# Step by Step Around a Lysine: Redesigning a Nanobody Interface

One lysine stands out on this target surface: a positive charge at the end of a long, flexible chain, with greasy residues close by. A binder here has to satisfy the charge and also cover the grease. The target is anhydro-N-acetylmuramic acid kinase from *Mergibacter septicus*, and the sequence used may be only one domain of it. The binder is a nanobody.

Everything here, structures and binding outcomes alike, was computed; nothing was measured in a lab.

Target sequence: MNKRLLLLLEQLEATMQRLDIWQIDSPSFDALSSTQPFALDHLTATEWLQWIFIPKLRGLATQKQPLPSKIAVTPYLEEACKERDYLAELLPAVAAIETFLLSASNPEDEV

Starting nanobody: QVQLQESGGGLVQPGGSLRLSCAASGTSFSLYAMGWYRQAPGKERELVASIIGGGIIRYAESVEGRFTISRDNVKNTLYLQMNSLKPEDTAMYYCRDFLFDSWGQGTQVTVSS

Structure prediction before any mutation:
């Protein structure tokens, strides 16, 4: 169980709740029918974070599976949410996770 | 990199059953944020079943009540149980990891009388 990643995911969730971008109801099945990356034509970026990104990484953190070394999400968020007031607070929370994953994938460099 | 491998397809008569499997090789695989898609000849790839969030499962209307998506965290395998198969279920079936946008090679399901 990777407690640091779980903490960062809790912080991202808490940030999204504080910014009022955390949904109660899940996206529709049609919203998931997209074959595009990030479901760009059906899901909002914040829906993708809540229903795809966070649960996937939480599953990885609770399992004894290797963590991914690279997940380039922040460029997508910058473009998709560029006109949203919440981007300035949301982006650092996601970037912290990406930075952690990169450093964790190179344990020799860290330890 | 996650590599996905589907298996369990085949030729079956109408009313029959098949269980498809999706296993991962490589690193960083979890059974959250996964889906099954299918593509019939000459048609677009369509979502059949999905697991998102903390385990929210959804199905296409055309398969509701006949197909069941499930996961085995011990074997790290995603399943699609397909019952009461119909000729219109004939397609190449793919699993997809929504985070990494990874697809498997597909496994063919053919339902013919």

Numbering runs sequentially along each chain, so it won't match the usual antibody schemes.

The lysine is K56. In the starting model, D97 in the nanobody's CDR3 formed a salt bridge with it, while L99 sat against it and against target W48 and F53. CDR1 covered target P55, K56 and G59. CDR2 reached target S26, F29, L32 and W51. Each step below was tried on the running best, which at first was the starting design.

## Step 1: S50F + R96T + D101I

S50, in CDR2, only grazed target F29 and L32. In CDR3, the R96 side chain hydrogen-bonded to the backbone of target S34, T35 and Q36, and D101 rested on P37.

The likely effect of S50F + R96T + D101I was that binding would get much weaker, so the running best stayed put. F50 did settle against F29 and L32, but T96 held no lasting contact and I101 made only light ones. A plausible reason is that threonine is too short to replace arginine's hydrogen bonds, though the three substitutions can't be separated.

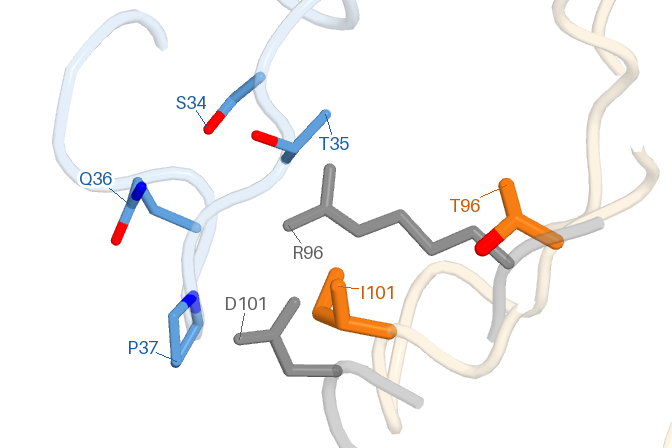
R96T and D101I with target residues S34, T35, Q36 and P37; old side chains are gray, new ones orange and the target blue. These views use one predicted model apiece and draw its polar contacts as dashes; a bond that most other predictions lack is treated as absent in the text.

## Step 2: F98I + L99E

These CDR3 neighbors both faced greasy surface: F98 sat on target I52, and L99 on W48, F53 and K56.

Flag on F98I + L99E: possible affinity loss, and a large one by prediction. The running best was kept. The model gave no trustworthy placement for this variant, so its contacts can't be described. Glutamate's charge probably suits a pocket lined by W48 and F53 poorly, even with K56 nearby.

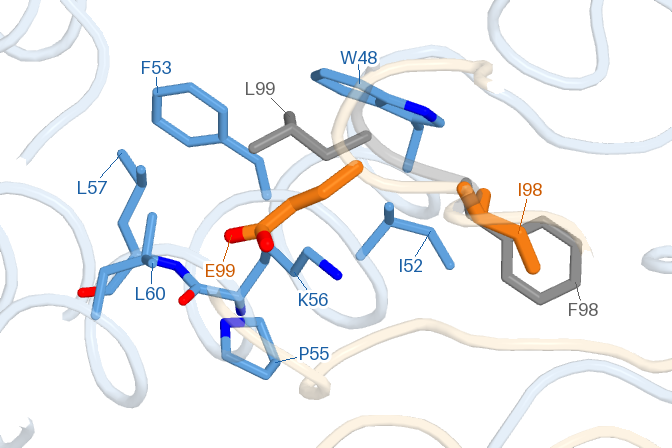
L99E and F98I, laid onto the earlier design's pose, near target W48, I52, F53, P55, K56, L57 and L60.

## Step 3: F98L + L99V

The same pair was substituted again, this time with two aliphatic side chains. The old contacts were those of step 2.

For F98L + L99V, binding to the target was predicted to be higher, and the pair became the new running best. L98 kept the contact with I52. V99 kept its predecessor's contacts and added I52. Elsewhere, R58 gained a hydrogen bond to the backbone of target P27, while Y32 lost its packing on K56. The smaller, still greasy V99 may simply fit better, but this step alone can't divide the credit.

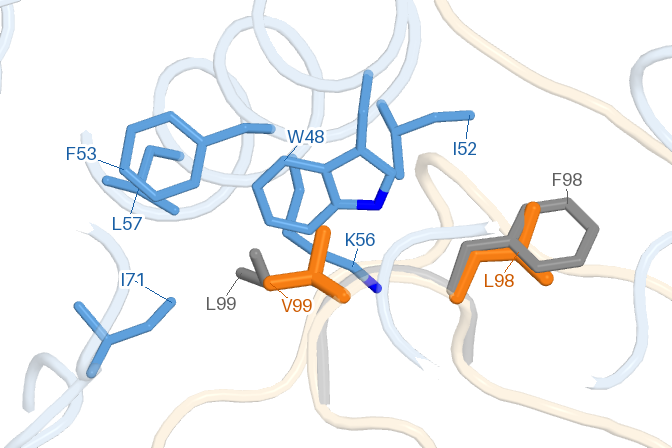
L99V and F98L beside target W48, I52, F53, K56, L57 and I71.

## Step 4: V99L

This substitution restored leucine at 99 while leaving L98 in place. V99 had been touching W48, I52, F53 and K56.

The likely effect of V99L was weaker binding, by prediction, and V99 stayed. L99 lost the I52 contact, and D101 no longer rested on P37. Because 99 changed alone, this does isolate a preference for valine over leucine alongside L98, perhaps because of its smaller size.

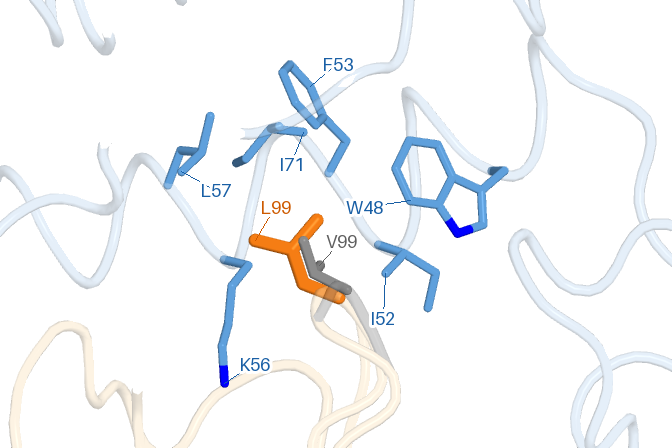
V99L with target W48, I52, F53, K56, L57 and I71.

## Step 5: S30W + D97E

S30, in CDR1, hydrogen-bonded with K56 through both its backbone and its side chain, and touched L60. D97 held the salt bridge with K56.

Flag on S30W + D97E: possible affinity loss, again predicted to be large. Neither substitution was carried forward. With no reliable pose, the new contacts are unknown. Glutamate keeps the negative charge, so charge alone can't explain the result; the bulk of tryptophan in a closely contacted spot is one possible reason.

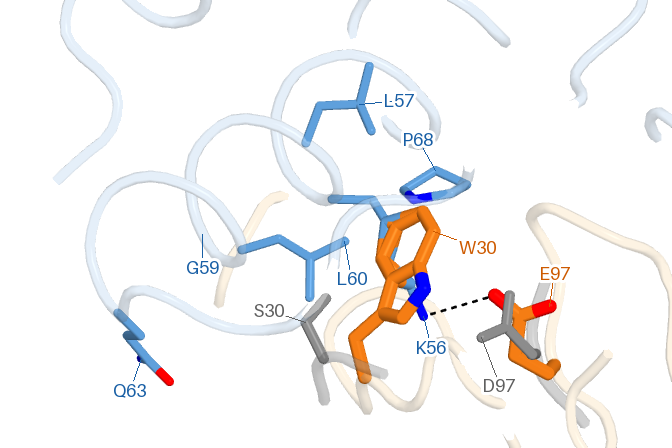
S30W and D97E near target K56, L57, G59, L60, Q63 and P68.

## Step 6: I56L

I56, in CDR2, lay against target S26.

For I56L, predicted binding to the target was lower, and isoleucine stayed. L56 made only slight contact with S26, and I52 of the nanobody let go of target P27. F100 picked up K56, evidently without making up the difference. The two side chains are equally greasy, so shape is the likelier cause.

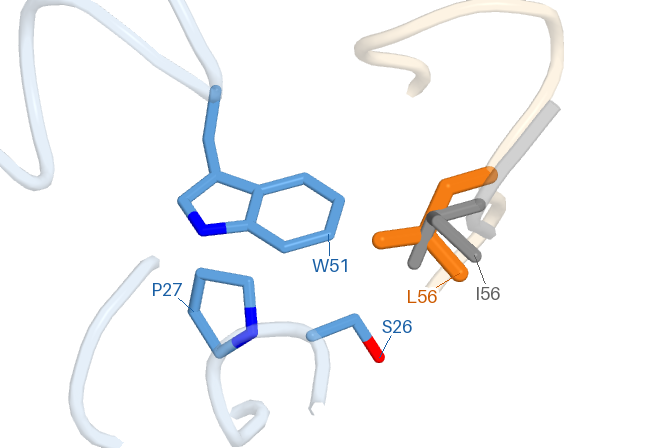
I56L with target S26, P27 and W51.

## Step 7: R58K

R58, also in CDR2, hydrogen-bonded to target S26 and to the backbone of P27, and packed on target S28, F29 and L32.

The likely effect of R58K was that binding would get stronger, as modelled, and K58 joined the running best. Lysine kept both hydrogen bonds and the L32 contact but gave up S28 and F29. Nearby, I56 regained W51. Lysine preserves the positive charge, which fits with the hydrogen bonds surviving, but the contacts don't clearly explain the gain.

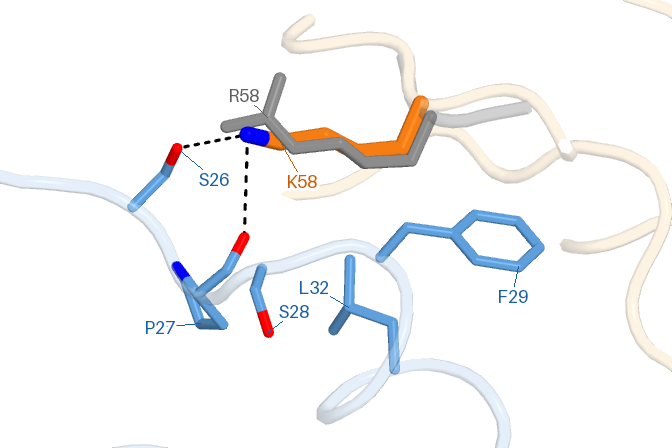
R58K near target S26, P27, S28, F29 and L32.

## Step 8: G53V + I56Y

G53 paired with target W51, backbone to backbone, through a hydrogen bond. I56 sat on S26 and W51.

Flag on G53V + I56Y: possible affinity loss, with a large drop predicted. The running best was unchanged. V53 moved onto P55 and the W51 hydrogen bond disappeared, while Y56 kept W51 but not S26. S30 also lost its side-chain hydrogen bond to K56. Added bulk at 53 may have disturbed the close backbone approach.

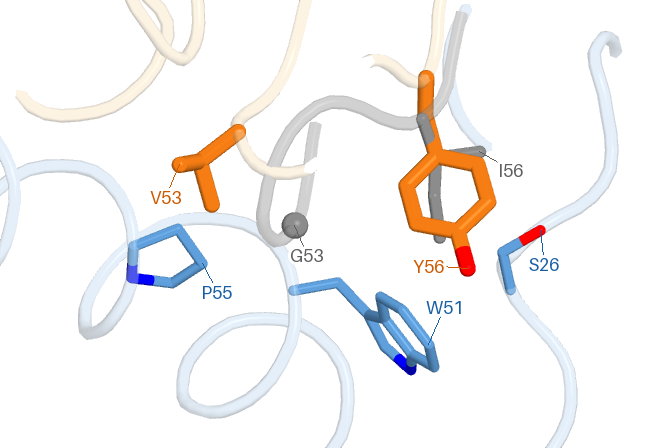
I56Y and G53V with target S26, W51 and P55.

## Step 9: S50A + G53E + I56Y

Tyrosine returned at 56, now with glutamate at 53 and alanine at 50, where serine had only brushed L32. G53 and I56 started from the contacts given in step 8.

For S50A + G53E + I56Y, predicted binding to the target was lower, so none of the three was kept. On paper the new contacts looked rich: E53 formed a salt bridge with the target's R58, and Y56 hydrogen-bonded to S26 and to the backbone of P27. Yet the backbone hydrogen bond to W51 was lost again, as in step 8, which may have outweighed them.

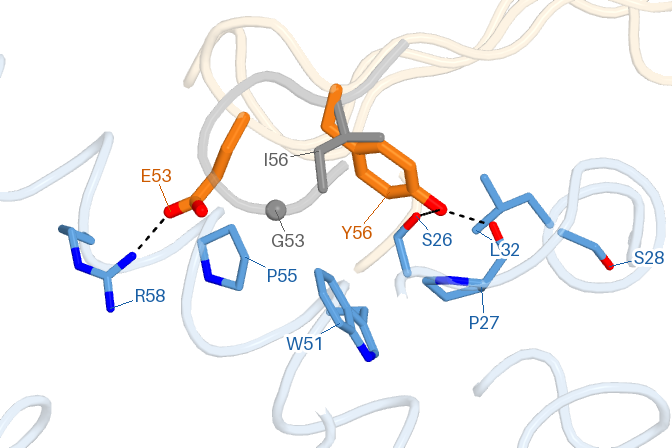
I56Y and G53E near target S26, P27, S28, L32, W51, P55 and R58.

## Step 10: S28G + Y32H + A33S

All three positions are in CDR1. The nanobody's S28 hydrogen-bonded to the backbone of P66 and L67 and touched P68. Y32 covered P55 and G59, with a backbone hydrogen bond to K56. A33 packed on I52 and K56.

The likely effect of S28G + Y32H + A33S was stronger binding, by prediction, and the trio became the new running best. G28 kept only faint contacts, and H32 reproduced those of Y32. S33 kept the old packing and added a side-chain hydrogen bond to the backbone of target I52. That bond, open to serine but not alanine, is a reasonable explanation, though not an isolated one.

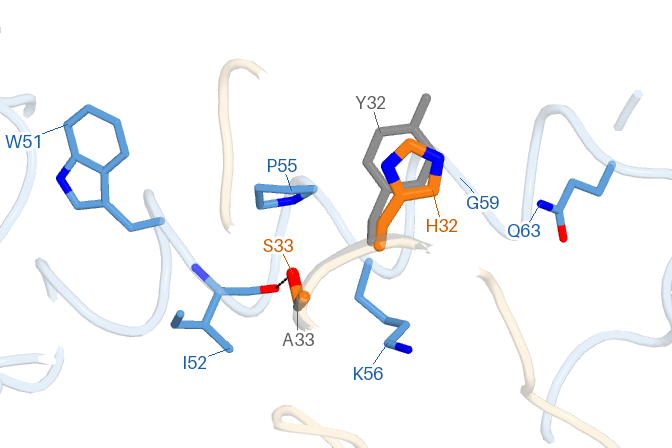
Y32H and A33S beside target W51, I52, P55, K56, G59 and Q63.

## Step 11: D97Q + F100W

D97 still held its salt bridge with K56, and F100 leaned on P68 and I71.

Flag on D97Q + F100W: possible affinity loss, predicted to be large. Both original residues stayed. Q97 still hydrogen-bonded to K56, and W100 spread across K56, L57, L60, P68 and I71. Glutamine has no charge to pair with the lysine, which probably hurt, although the larger W100 may have contributed.

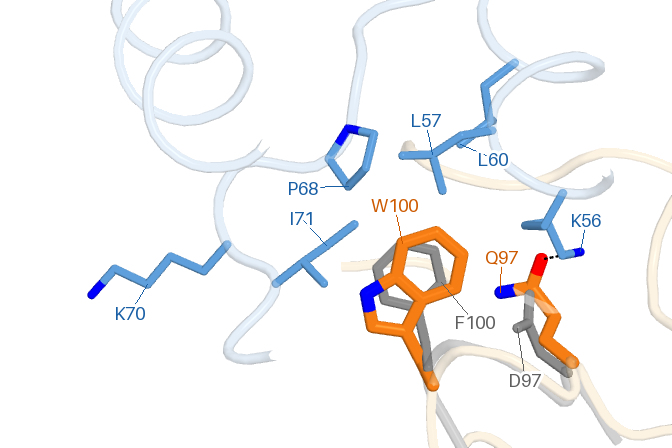
F100W and D97Q with target K56, L57, L60, P68, K70 and I71.

## Step 12: H32L + S33A

H32 covered P55 and G59 and hydrogen-bonded to K56 through its backbone. S33 hydrogen-bonded to the backbone of I52.

For H32L + S33A, binding to the target was predicted to be lower, and the running best held. L32 kept P55 and the backbone hydrogen bond but lost G59. A33 kept its packing but, lacking a hydroxyl, lost the hydrogen bond to I52. Either loss could be responsible.

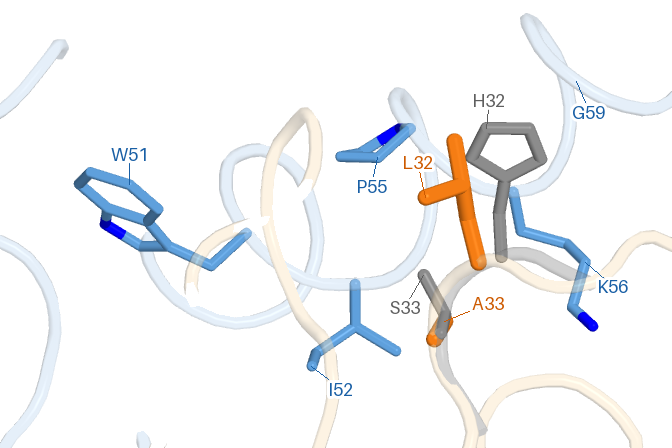
S33A and H32L near target W51, I52, P55, K56 and G59.

## Step 13: T27P + R96T

T27, in CDR1, touched P66. R96 still hydrogen-bonded to the backbone of S34, T35 and Q36.

The likely effect of T27P + R96T was much weaker binding, as computed, and neither was adopted. P27 kept the P66 contact, whereas T96 again held nothing steadily. The lost arginine hydrogen bonds are the likelier cause, though the pair was not split.

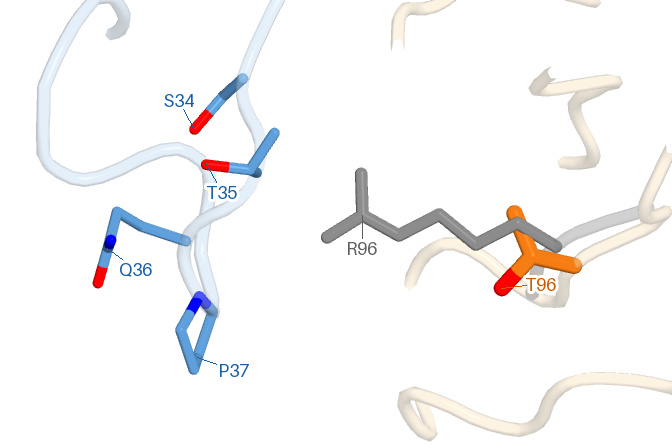
R96T with target S34, T35, Q36 and P37.

## Step 14: F29H

The nanobody's F29, in CDR1, only skimmed L60 and Q63.

Flag on F29H: possible no-op for affinity, according to the prediction. Phenylalanine was retained. H29 hydrogen-bonded to Q65 and packed on Q65 and P66, but S30 lost its side-chain hydrogen bond to K56. The gain and the loss may roughly cancel.

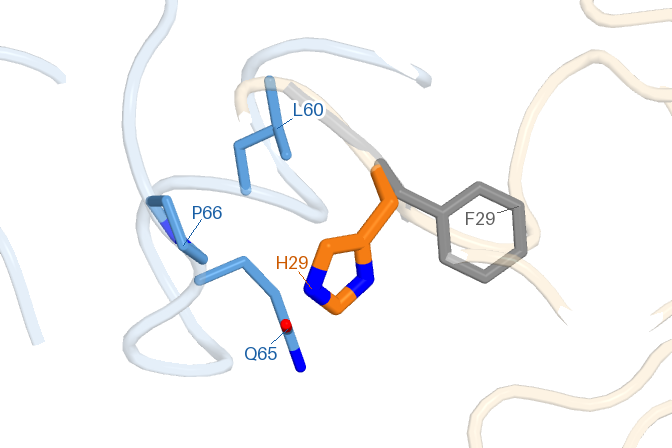
F29H beside target L60, Q65 and P66.

## Step 15: S33G + V99L

S33 held its hydrogen bond to I52 and packed on I52 and K56. V99 touched W48, I52, F53 and K56.

For S33G + V99L, predicted binding to the target was lower, so both residues stayed. G33 barely met K56, and L99 again missed I52. Glycine has no side chain to offer here, and leucine had already fared worse alone in step 4.

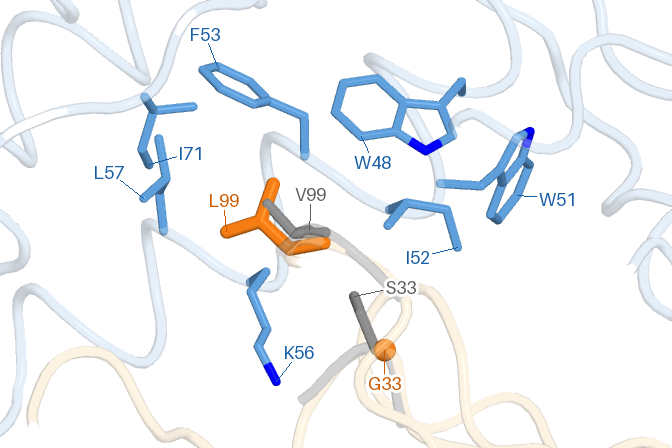
V99L and S33G with target W48, W51, I52, F53, K56, L57 and I71.

## Step 16: I52S + Y59F + V99I

The nanobody's I52 nestled among target L32, W51 and I52. Y59 only touched the edge of F29, and V99 had its usual contacts.

The likely effect of I52S + Y59F + V99I was that binding would get much weaker, by prediction. The running best remained. No dependable pose emerged, so the contacts can't explain why. Polar serine replacing a buried, greasy isoleucine is one likely contributor.

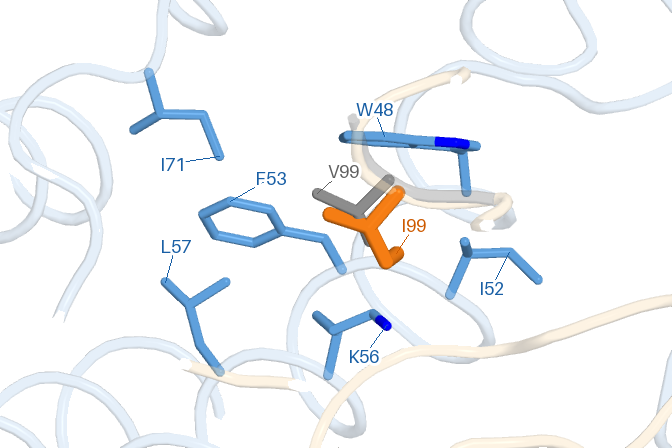
V99I, laid onto the earlier design's pose, near target W48, I52, F53, K56, L57 and I71.

## Step 17: H32Y

This substitution restored the original tyrosine at 32, where histidine had been covering P55 and G59.

Flag on H32Y: possible no-op for affinity, as predicted, and histidine was kept. Y32 made the same contacts, including the backbone hydrogen bond to K56. Both side chains are aromatic, which may be why they are interchangeable.

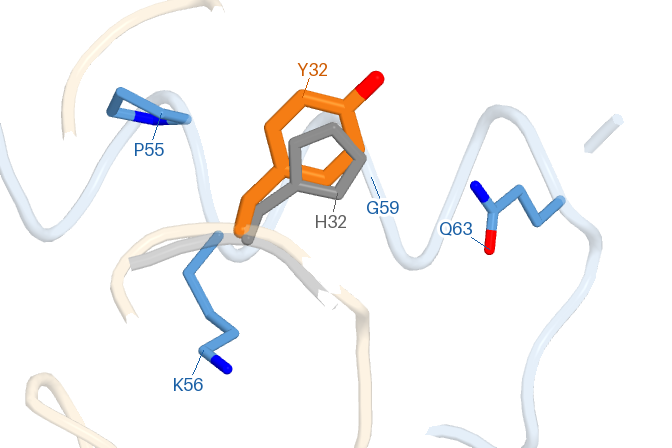
H32Y beside target P55, K56, G59 and Q63.

## Step 18: M34G + Y59E

M34, in CDR1, lightly touched K56, and Y59 lightly touched F29.

For M34G + Y59E, binding to the target was predicted to be much lower, and neither was taken up. G34 lost its contact, while E59 still brushed F29. The larger change was nearby: H32 lost P55 and its backbone hydrogen bond to K56. Removing methionine's bulk may have unsettled CDR1, but the pair leaves this open.

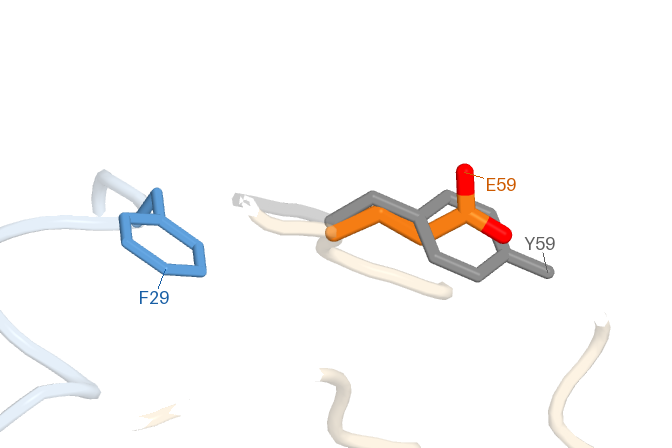
Y59E with target F29.

## The best design

The overall best was the design reached at step 10, carrying S28G, Y32H, A33S, R58K, F98L and L99V. Its binding was predicted to be far stronger than that of the starting nanobody.

Final nanobody: QVQLQESGGGLVQPGGSLRLSCAASGTGFSLHSMGWYRQAPGKERELVASIIGGGIIKYAESVEGRFTISRDNVKNTLYLQMNSLKPEDTAMYYCRDLVFDSWGQGTQVTVSS

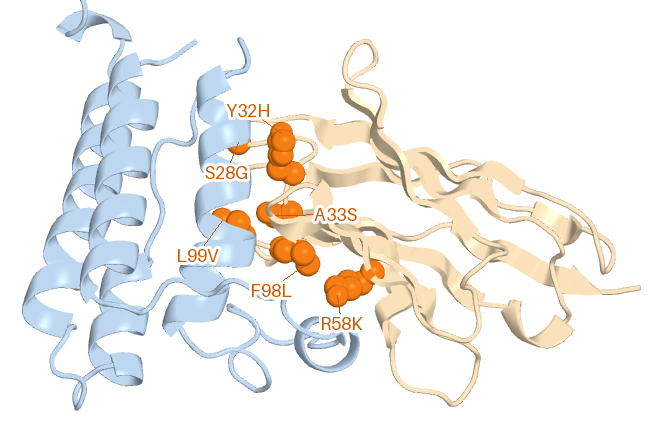
The whole final complex, with the target in pale blue, the binder in pale orange and the side chains that differ from the start as orange spheres.

## What this target wants from a binder

The predictions favor a negative charge facing K56. Aspartate at 97 fills that role; glutamate and glutamine both came with large predicted losses, though each arrived with a bulky tryptophan elsewhere.

Beside it, position 99 wants a small, greasy side chain. Valine was predicted to beat leucine directly, and glutamate and isoleucine appeared only in combinations that fared badly. Leucine at 98 belongs to the best design, but its own share is unproven.

At 96, the predictions favor a long, hydrogen-bonding arginine that can reach the backbone of S34, T35 and Q36. Threonine featured in two large predicted losses, never alone.

In CDR2, isoleucine suits 56 better than leucine, and tyrosine did poorly in company. A greasy residue at 52 and glycine at 53 also look worth keeping, with less certainty. Lysine at 58 was predicted to improve on arginine.

In CDR1, an aromatic residue at 32 serves well, whether histidine or tyrosine. Serine at 33 looks useful for its hydrogen bond to I52, but it was never tested alone. Above all, the predictions advise against trading established contacts for sheer bulk or new contacts: several variants gained touches and were still expected to bind less well.